Client: How does a binder cover exposed hydrophobic side chains when charged ones lie right beside them? That is the problem at this largely helical site on a four helix bundle protein from Ignavibacteria.

The target sequence is: MRIESFSDIDSWKEARVFIKEIYKLTSHGKIEKDFGFKDQLQRVAVSIMSNIAEGFDSGSKKSFISFLNYAYRSATEVQSLLFIALDIDYISNEQFNTLTEKTNKIKNLIGGFIQYLKKSEYKPKN

The starting minibinder, 63 residues long, is: QSGLTAAQQFKVNLDKIRAQLQKDLSKSKSDKDFDKAADKYVENFVKAVKKKKEGEAAEAAAQ

Folding the sequences together gives this model.
């Protein structure tokens, strides 16, 4: 399958959906009033999506994989922030489980895509 | 006049596009608003890539 745009990448699509969930979550309750925590959670969630896009247009397979690893680490940081949010009663156990499953899906898609790139003759578009 | 290369200007533009996305998402009240913000990000990103390629071609032609 040929990928013509970063918006065709499954992990990017999942990150886009996940960001909506984070902005909805952080618009209410205790999180909404904790500006520092809210800002960090929002920024790290966005960085998942942006690193995938920037990697696609970075000009090489090696650089693309490097950006995908940054996206993976951003997803891990989101999971760390979700543990904090649970511990300080910003989110329920149900919210924590749902959001953790979504971040795990994103990490699995990124990991699978990295393996795909290592095994394929990926060439930068242009 | 920036004095930046096409590659350097591209990174500046990506930072602005990311910041604009965060601003648009913060103002979003519905799934449609969120989708519009994400679609705008894609549009601006594609435009920035095109501008970078045009700038790089001009720099190469000047060599």
């Amino acid at each position: 399958m040929r990928i013509e745009s970063f918006s065709d990448i499954d992990s990017w699509k999942e990150a886009r959906v996940f960001i909506k969930e984070i902005y909805k979550l952080t618009s209410h309750g205790k999180i909404e009033k904790d500006f520092g925590f809210k800002d960090q959670l929002q920024r790290v969630a966005v960085s998942i999506m942006s690193n995938i896009a920037e990697g696609f247009d970075s000009g090489s397979k090696k650089s693309f994989i490097s950006f995908l690893n940054y996206a993976y680490r951003s997803a891990t940081e989101v999971q760390s922030l979700l543990f904090i949010a649970l511990d300080i009663d910003y989110i329920s156990n149900e919210q924590f489980n749902t959001l953790t499953e979504k971040t795990n899906k994103i990490k699995n898609l990124i990991g699978g895509f990295i393996q795909y790139l290592k095994k394929s003759e990926y060439k930068p578009k242009n | 006049q920036s004095g930046l290369t096409a590659a350097q200007q591209f990174k500046v533009n990506l930072d602005k596009i990311r910041a604009q996305l965060q601003k648009d998402l913060s103002k979003s009240k519905s799934d449609k608003d969120f989708d519009k913000a994400a679609d705008k990000y894609v549009e601006n990103f594609v435009k920035a890539v095109k501008k970078k390629k045009e700038g790089e071609a001009a720099e190469a032609a000047a060599q």

Consultant: It starts with two helices against the site. Binder Tyr41, Val42 and Phe45 gather around target Phe6, while binder Arg18 pairs with target Glu54, and binder aspartates meet target Arg16, Lys20 and Lys24. All the structures and outcomes we discuss are computed, not measured.

Client: What happens with binder Leu14 to Met, Arg18 to Tyr and Leu25 to Asn together?

Consultant: That variant ranks far lower than the start, and the model cannot place it reliably. Originally Leu14 touches target Glu54, Arg18 forms a salt bridge with it, and Leu25 rests on target Tyr23. Losing the charge or the hydrophobic contact could matter, but no substitution can be singled out.

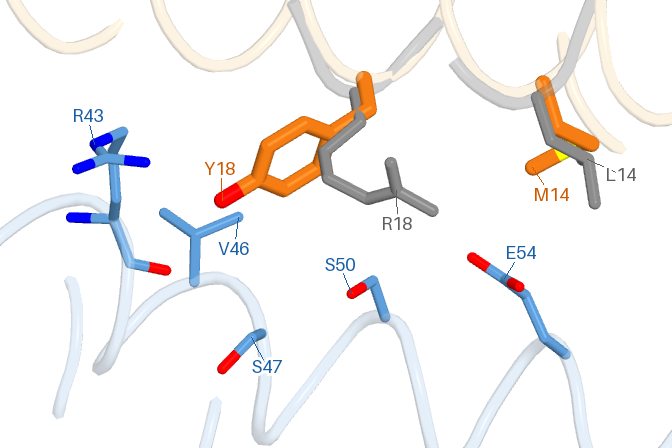
Arg18 to Tyr and Leu14 to Met are overlaid on the earlier pose near target Val46 and Glu54, with old side chains gray, new ones orange and target residues blue. Dashes in these pictures mark polar contacts in a single prediction; only those that persist from model to model count as bonds in the text.

Client: And binder Asp39 to Tyr?

Consultant: It is predicted to be very harmful. Asp39 forms a salt bridge with target Arg16, which neutral tyrosine cannot do. That may be why no dependable pose emerges.

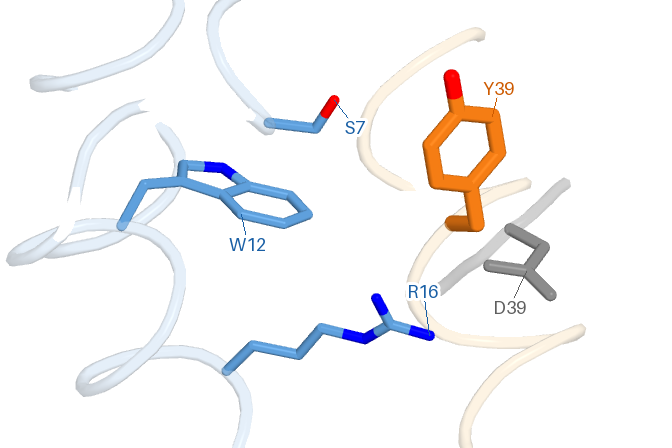
Asp39 to Tyr is shown beside target Ser7, Trp12 and Arg16.

Client: What about binder Phe45 to Lys?

Consultant: It ranks far worse. The phenyl ring lies against target Phe6, Ala53, Glu54 and Asp57, whereas the lysine variant has no settled placement. A flexible, charged chain seems a poor replacement for the ring, even with acids nearby.

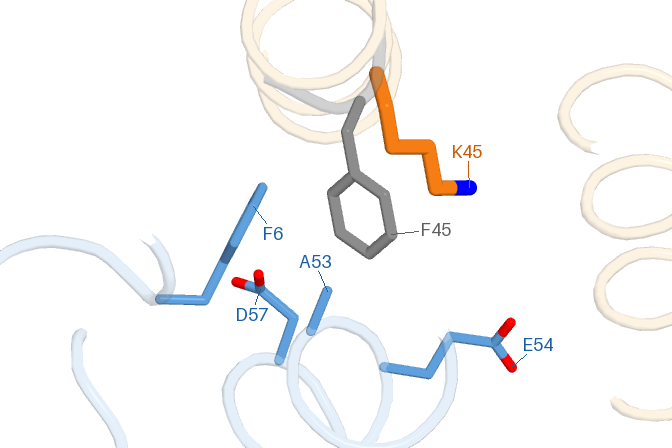
Phe45 to Lys is overlaid on the earlier pose near target Phe6, Ala53, Glu54 and Asp57.

Client: How does binder Leu25 to Phe fare?

Consultant: It ranks lower. Phenylalanine keeps leucine's contact with target Tyr23 and also reaches target Ile19, while binder Lys52 gains a salt bridge to target Asp57. These added contacts do not explain the decline.

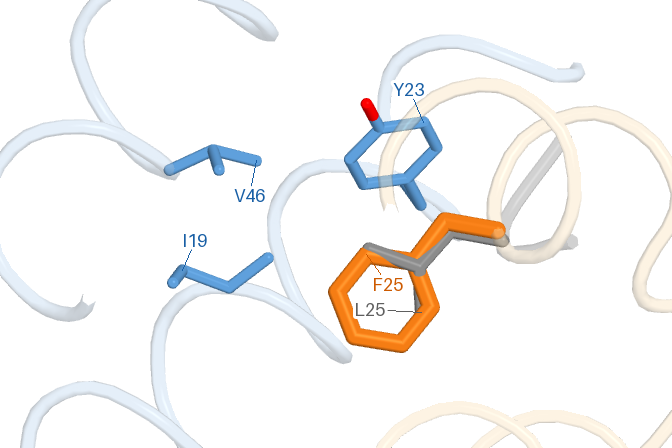
Leu25 to Phe appears with target Ile19, Tyr23 and Val46.

Client: Suppose the substitution is binder Phe45 to Leu?

Consultant: By the model, that variant is less likely to bind, and its pose is uncertain. Leucine is hydrophobic too, so the surface by target Phe6 and Ala53 may prefer a flat aromatic shape.

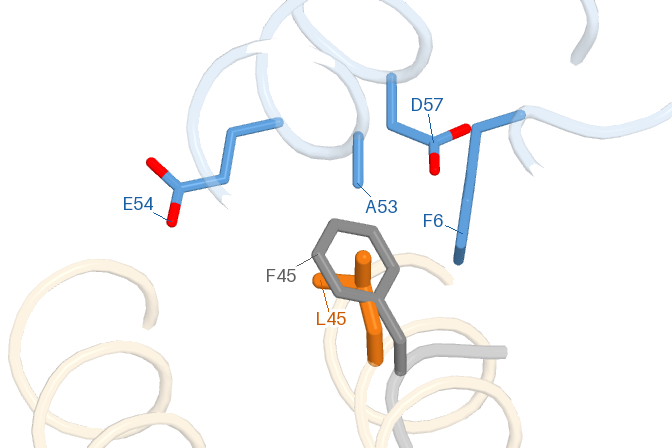
Phe45 to Leu is shown among target Phe6, Ala53, Glu54 and Asp57.

Client: What of binder Arg18 to His, Phe34 to Tyr and Tyr41 to Asp?

Consultant: Together they rank worse, with no trustworthy pose. Arg18's full charge by target Glu54 goes, the ring by target Tyr23 acquires a hydroxyl, and an acid replaces the ring covering target Phe6, Trp12 and Met49. Any of these could contribute.

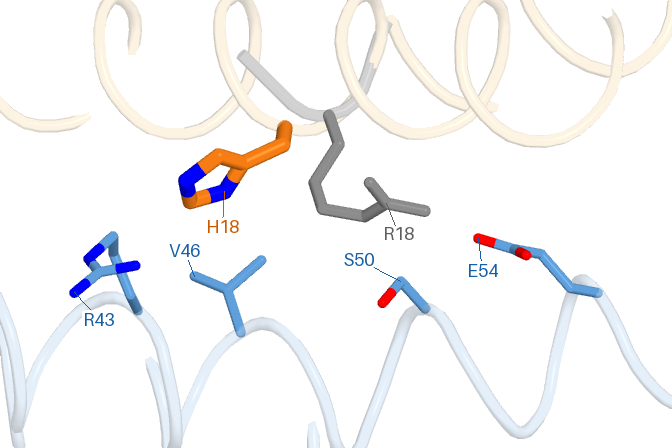
Arg18 to His is overlaid on the earlier pose near target Val46 and Glu54.

Client: And binder Arg18 to Tyr, Ser26 to Asn and Phe34 to Leu?

Consultant: The combination is predicted to be harmful. Tyr18 hydrogen-bonds to target Glu54 in place of the salt bridge, and Leu34 loses the ring's contact with target Tyr23. Asn26 meets Tyr23 and hydrogen-bonds to target Gln42, which serine only grazes. Some packing on target Val46, Phe6 and Asp57 also disappears, so the losses may outweigh the gains.

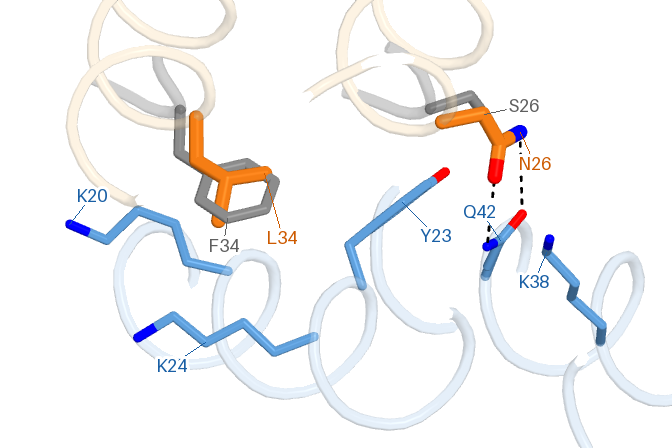
Phe34 to Leu and Ser26 to Asn appear with target Lys20, Tyr23, Lys24 and Gln42.

Client: What does binder Val49 to Leu do?

Consultant: It ranks much lower, leaving the start as the incumbent. Val49 sits against target Asp57, and with leucine the model finds no convincing arrangement. There may be too little room for a longer side chain.

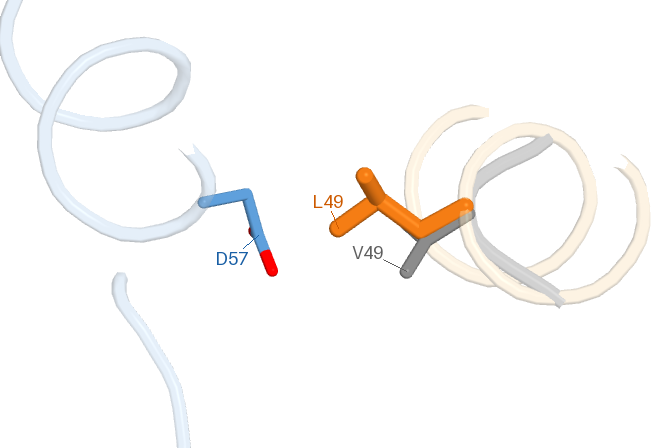
Val49 to Leu is overlaid on the earlier pose beside target Asp57.

Client: How about binder Gln22 to Glu?

Consultant: It ranks higher and becomes the incumbent. Both side chains touch target Val46, but binder Arg18 now hydrogen-bonds to the backbone of target Arg43 and contacts target Ser47. The new negative charge, a helical turn from Arg18, may help position that arginine.

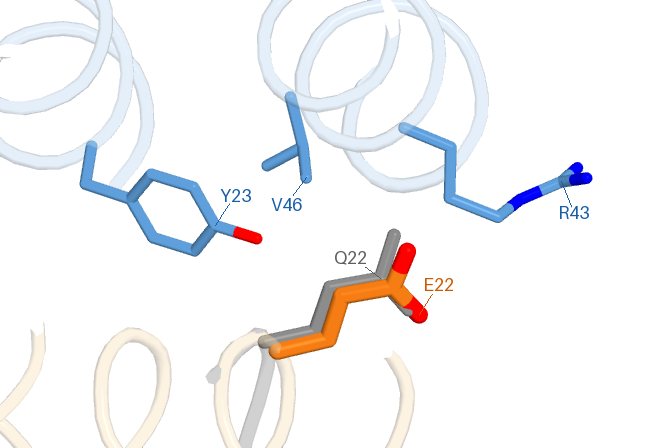
Gln22 to Glu is shown with target Tyr23, Arg43 and Val46.

Client: From there, what about binder Phe10 to Gln, Phe34 to Asp and Phe45 to Ile?

Consultant: They rank far worse than the incumbent, and no clear pose results. Phe10 has no stable target contact, but Phe34 lies on target Lys20 and Lys24, and Phe45 on target Phe6 and Ala53. Removing those two rings probably costs packing, though their effects cannot be separated.

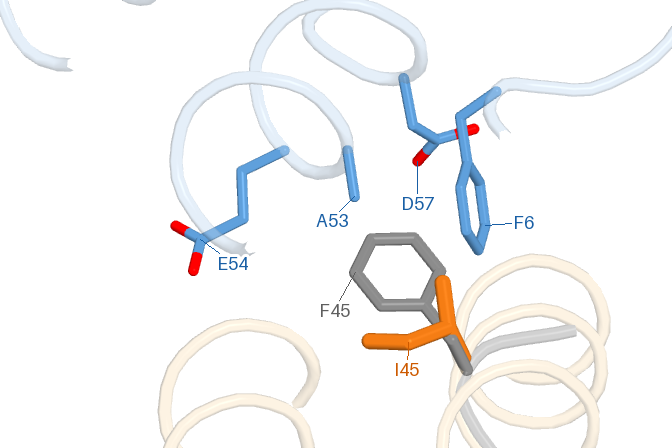
Phe45 to Ile is overlaid on the earlier pose near target Phe6, Ala53, Glu54 and Asp57.

Client: And binder Leu14 to Lys, Glu22 to Tyr and Asp39 to Gln?

Consultant: By the model, this variant is far less likely to bind, and its placement is unresolved. It changes the residues touching target Glu54 and Val46 and removes an acid paired with target Arg16. That loss echoes Asp39 to Tyr, though it is not isolated here.

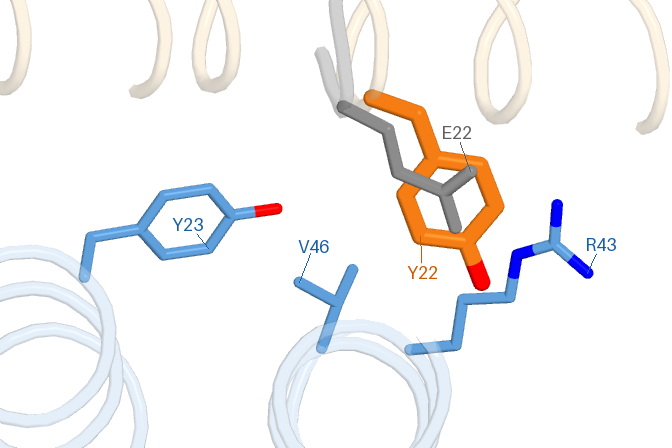
Glu22 to Tyr appears with target Tyr23, Arg43 and Val46.

Client: What comes of binder Phe45 to His?

Consultant: It is predicted to be helpful and joins Glu22 in the incumbent. Histidine keeps a flat ring on target Phe6 and Ala53, and hydrogen-bonds to target Asp57, which phenylalanine only touches. A polar ring seems to suit this boundary between hydrophobic and charged surface. Elsewhere, binder Phe10 reaches Asp57, binder Lys11 pairs with target Glu54 and binder Val49 meets target Asn126, while binder Phe34 leaves target Lys24.

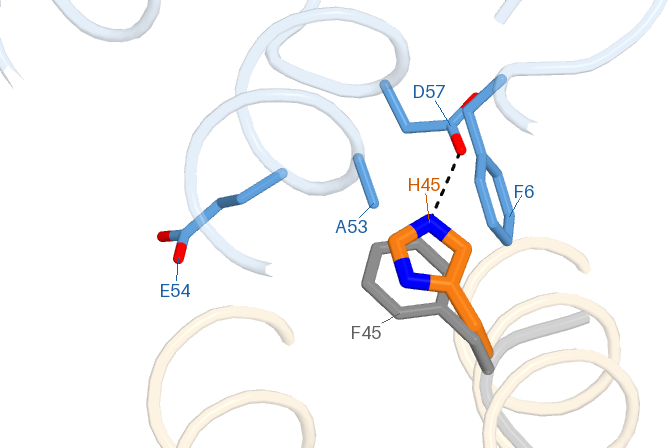
Phe45 to His is shown among target Phe6, Ala53, Glu54 and Asp57.

Client: How does binder Tyr41 to Trp compare?

Consultant: It ranks lower. Tryptophan retains tyrosine's contacts with target Phe6, Trp12, Met49 and Ala53 and adds Ser50. However, binder Phe10, Glu22 and Val49 lose contact with target Asp57, Val46 and Asn126 respectively. The larger ring may shift the binder.

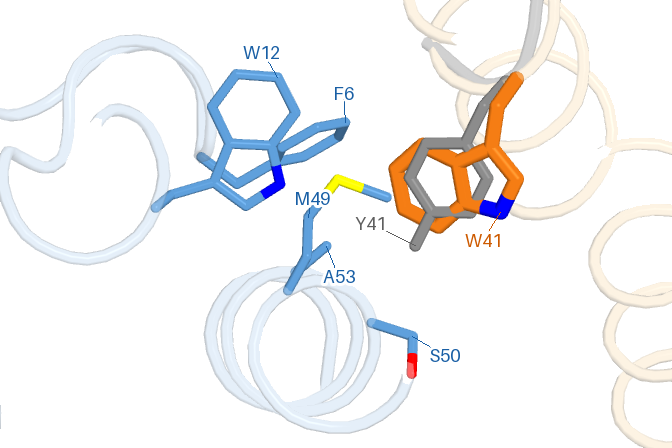
Tyr41 to Trp appears with target Phe6, Trp12, Met49, Ser50 and Ala53.

Client: What about binder Phe34 to Ile, Ala38 to Gln and Val46 to Lys?

Consultant: That variant ranks better, so all three enter the incumbent. Ile34 keeps the contact with target Lys20. Where alanine simply touches target Arg16, Gln38 also hydrogen-bonds to its side chain and backbone. Lys46 reaches target Phe6, whereas valine has no lasting target contact. These gains may outweigh binder Asp35 losing its salt bridge to Arg16 and binder Tyr41 leaving target Phe6 and Trp12, but no single substitution can take the credit.

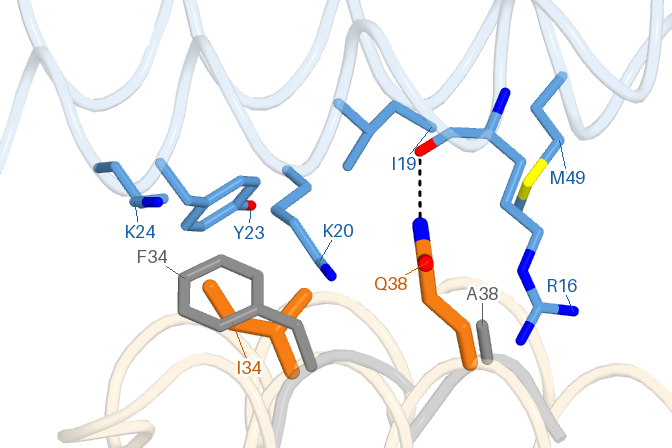
Ala38 to Gln and Phe34 to Ile are shown with target Arg16, Lys20, Tyr23 and Lys24.

Client: And binder Phe10 to Ala, Leu14 to Phe and Lys53 to Arg?

Consultant: Together they are predicted to be harmless, ranking about the same, and the incumbent stays. Ala10 gives up the contact with target Asp57, while Phe14 touches target Glu54 as leucine does. Arg53 trades lysine's hydrogen bond to target Asn126 for a salt bridge to Asp57, and binder Arg18 pairs with Glu54 again. Gains and losses may cancel.

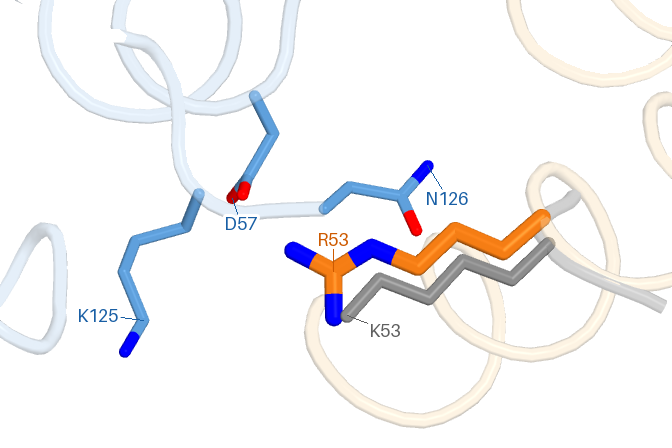
Lys53 to Arg appears beside target Asp57, Lys125 and Asn126.

Client: What happens with binder Arg18 to Lys, Val42 to Phe and Val49 to Thr?

Consultant: The variant ranks worse. Lys18 keeps the contacts with target Val46 and Ser50 and adds a hydrogen bond to Ser47. Phe42 stays on target Phe6 and Trp12 and reaches Ser7. Thr49 hydrogen-bonds to target Asp57 but loses Asn126. The contacts offer no clear reason for the drop.

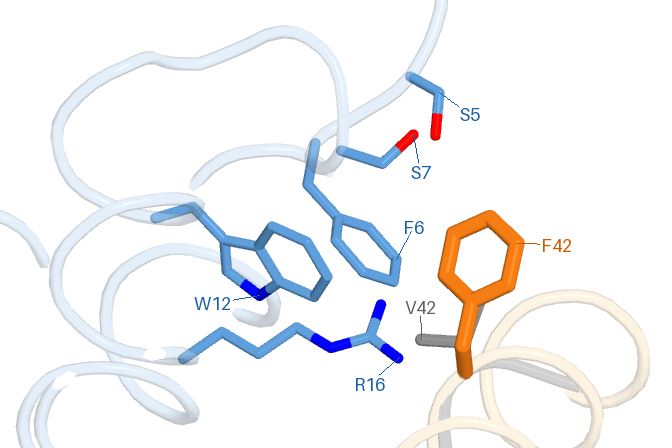
Val42 to Phe is shown with target Phe6, Ser7, Trp12 and Arg16.

Client: Which design ranks best overall?

Consultant: The one carrying Gln22 to Glu, Phe34 to Ile, Ala38 to Gln, Phe45 to His and Val46 to Lys. It ranks far higher than the start, and its interface is predicted with confidence.

Its sequence is: QSGLTAAQQFKVNLDKIRAQLEKDLSKSKSDKDIDKAQDKYVENHKKAVKKKKEGEAAEAAAQ

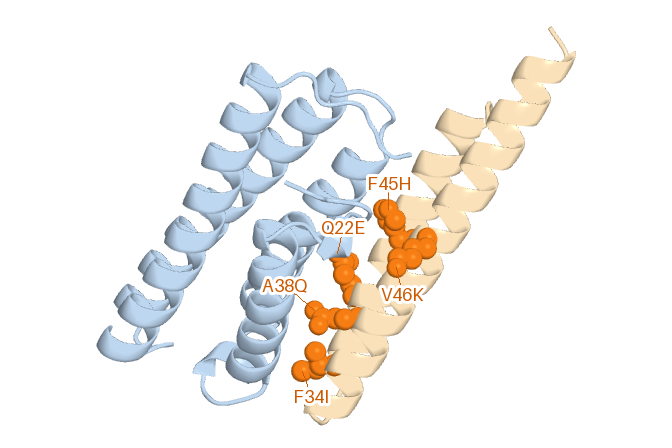
The final complex shows the target in pale blue and the binder in pale orange, with side chains that differ from the start as orange spheres.

Client: So what does this target want from a binder?

Consultant: The predictions favor hydrophobic cover with polar partners at its edges. Binder position 45 does best with a flat ring, especially histidine, which lies on target Phe6 and Ala53 while hydrogen-bonding to Asp57. Binder Tyr41 covers target Met49, binder Val42 covers target Phe6 and Trp12, and binder Leu25 rests on target Tyr23.

They also favor an acid at binder position 39 for target Arg16, with binder Asp35 and Asp31 meeting target Lys20 and Lys24. Glutamate is preferred to glutamine at binder position 22, beside binder Arg18 on target Val46. Binder Ile34, Gln38 and Lys46 are supported only as a group.

The model argues against lysine or leucine at binder position 45, tyrosine at 39, and the bulkier replacements tried at 25, 41 and 49. Extra contacts at one position do not by themselves mean better predicted binding.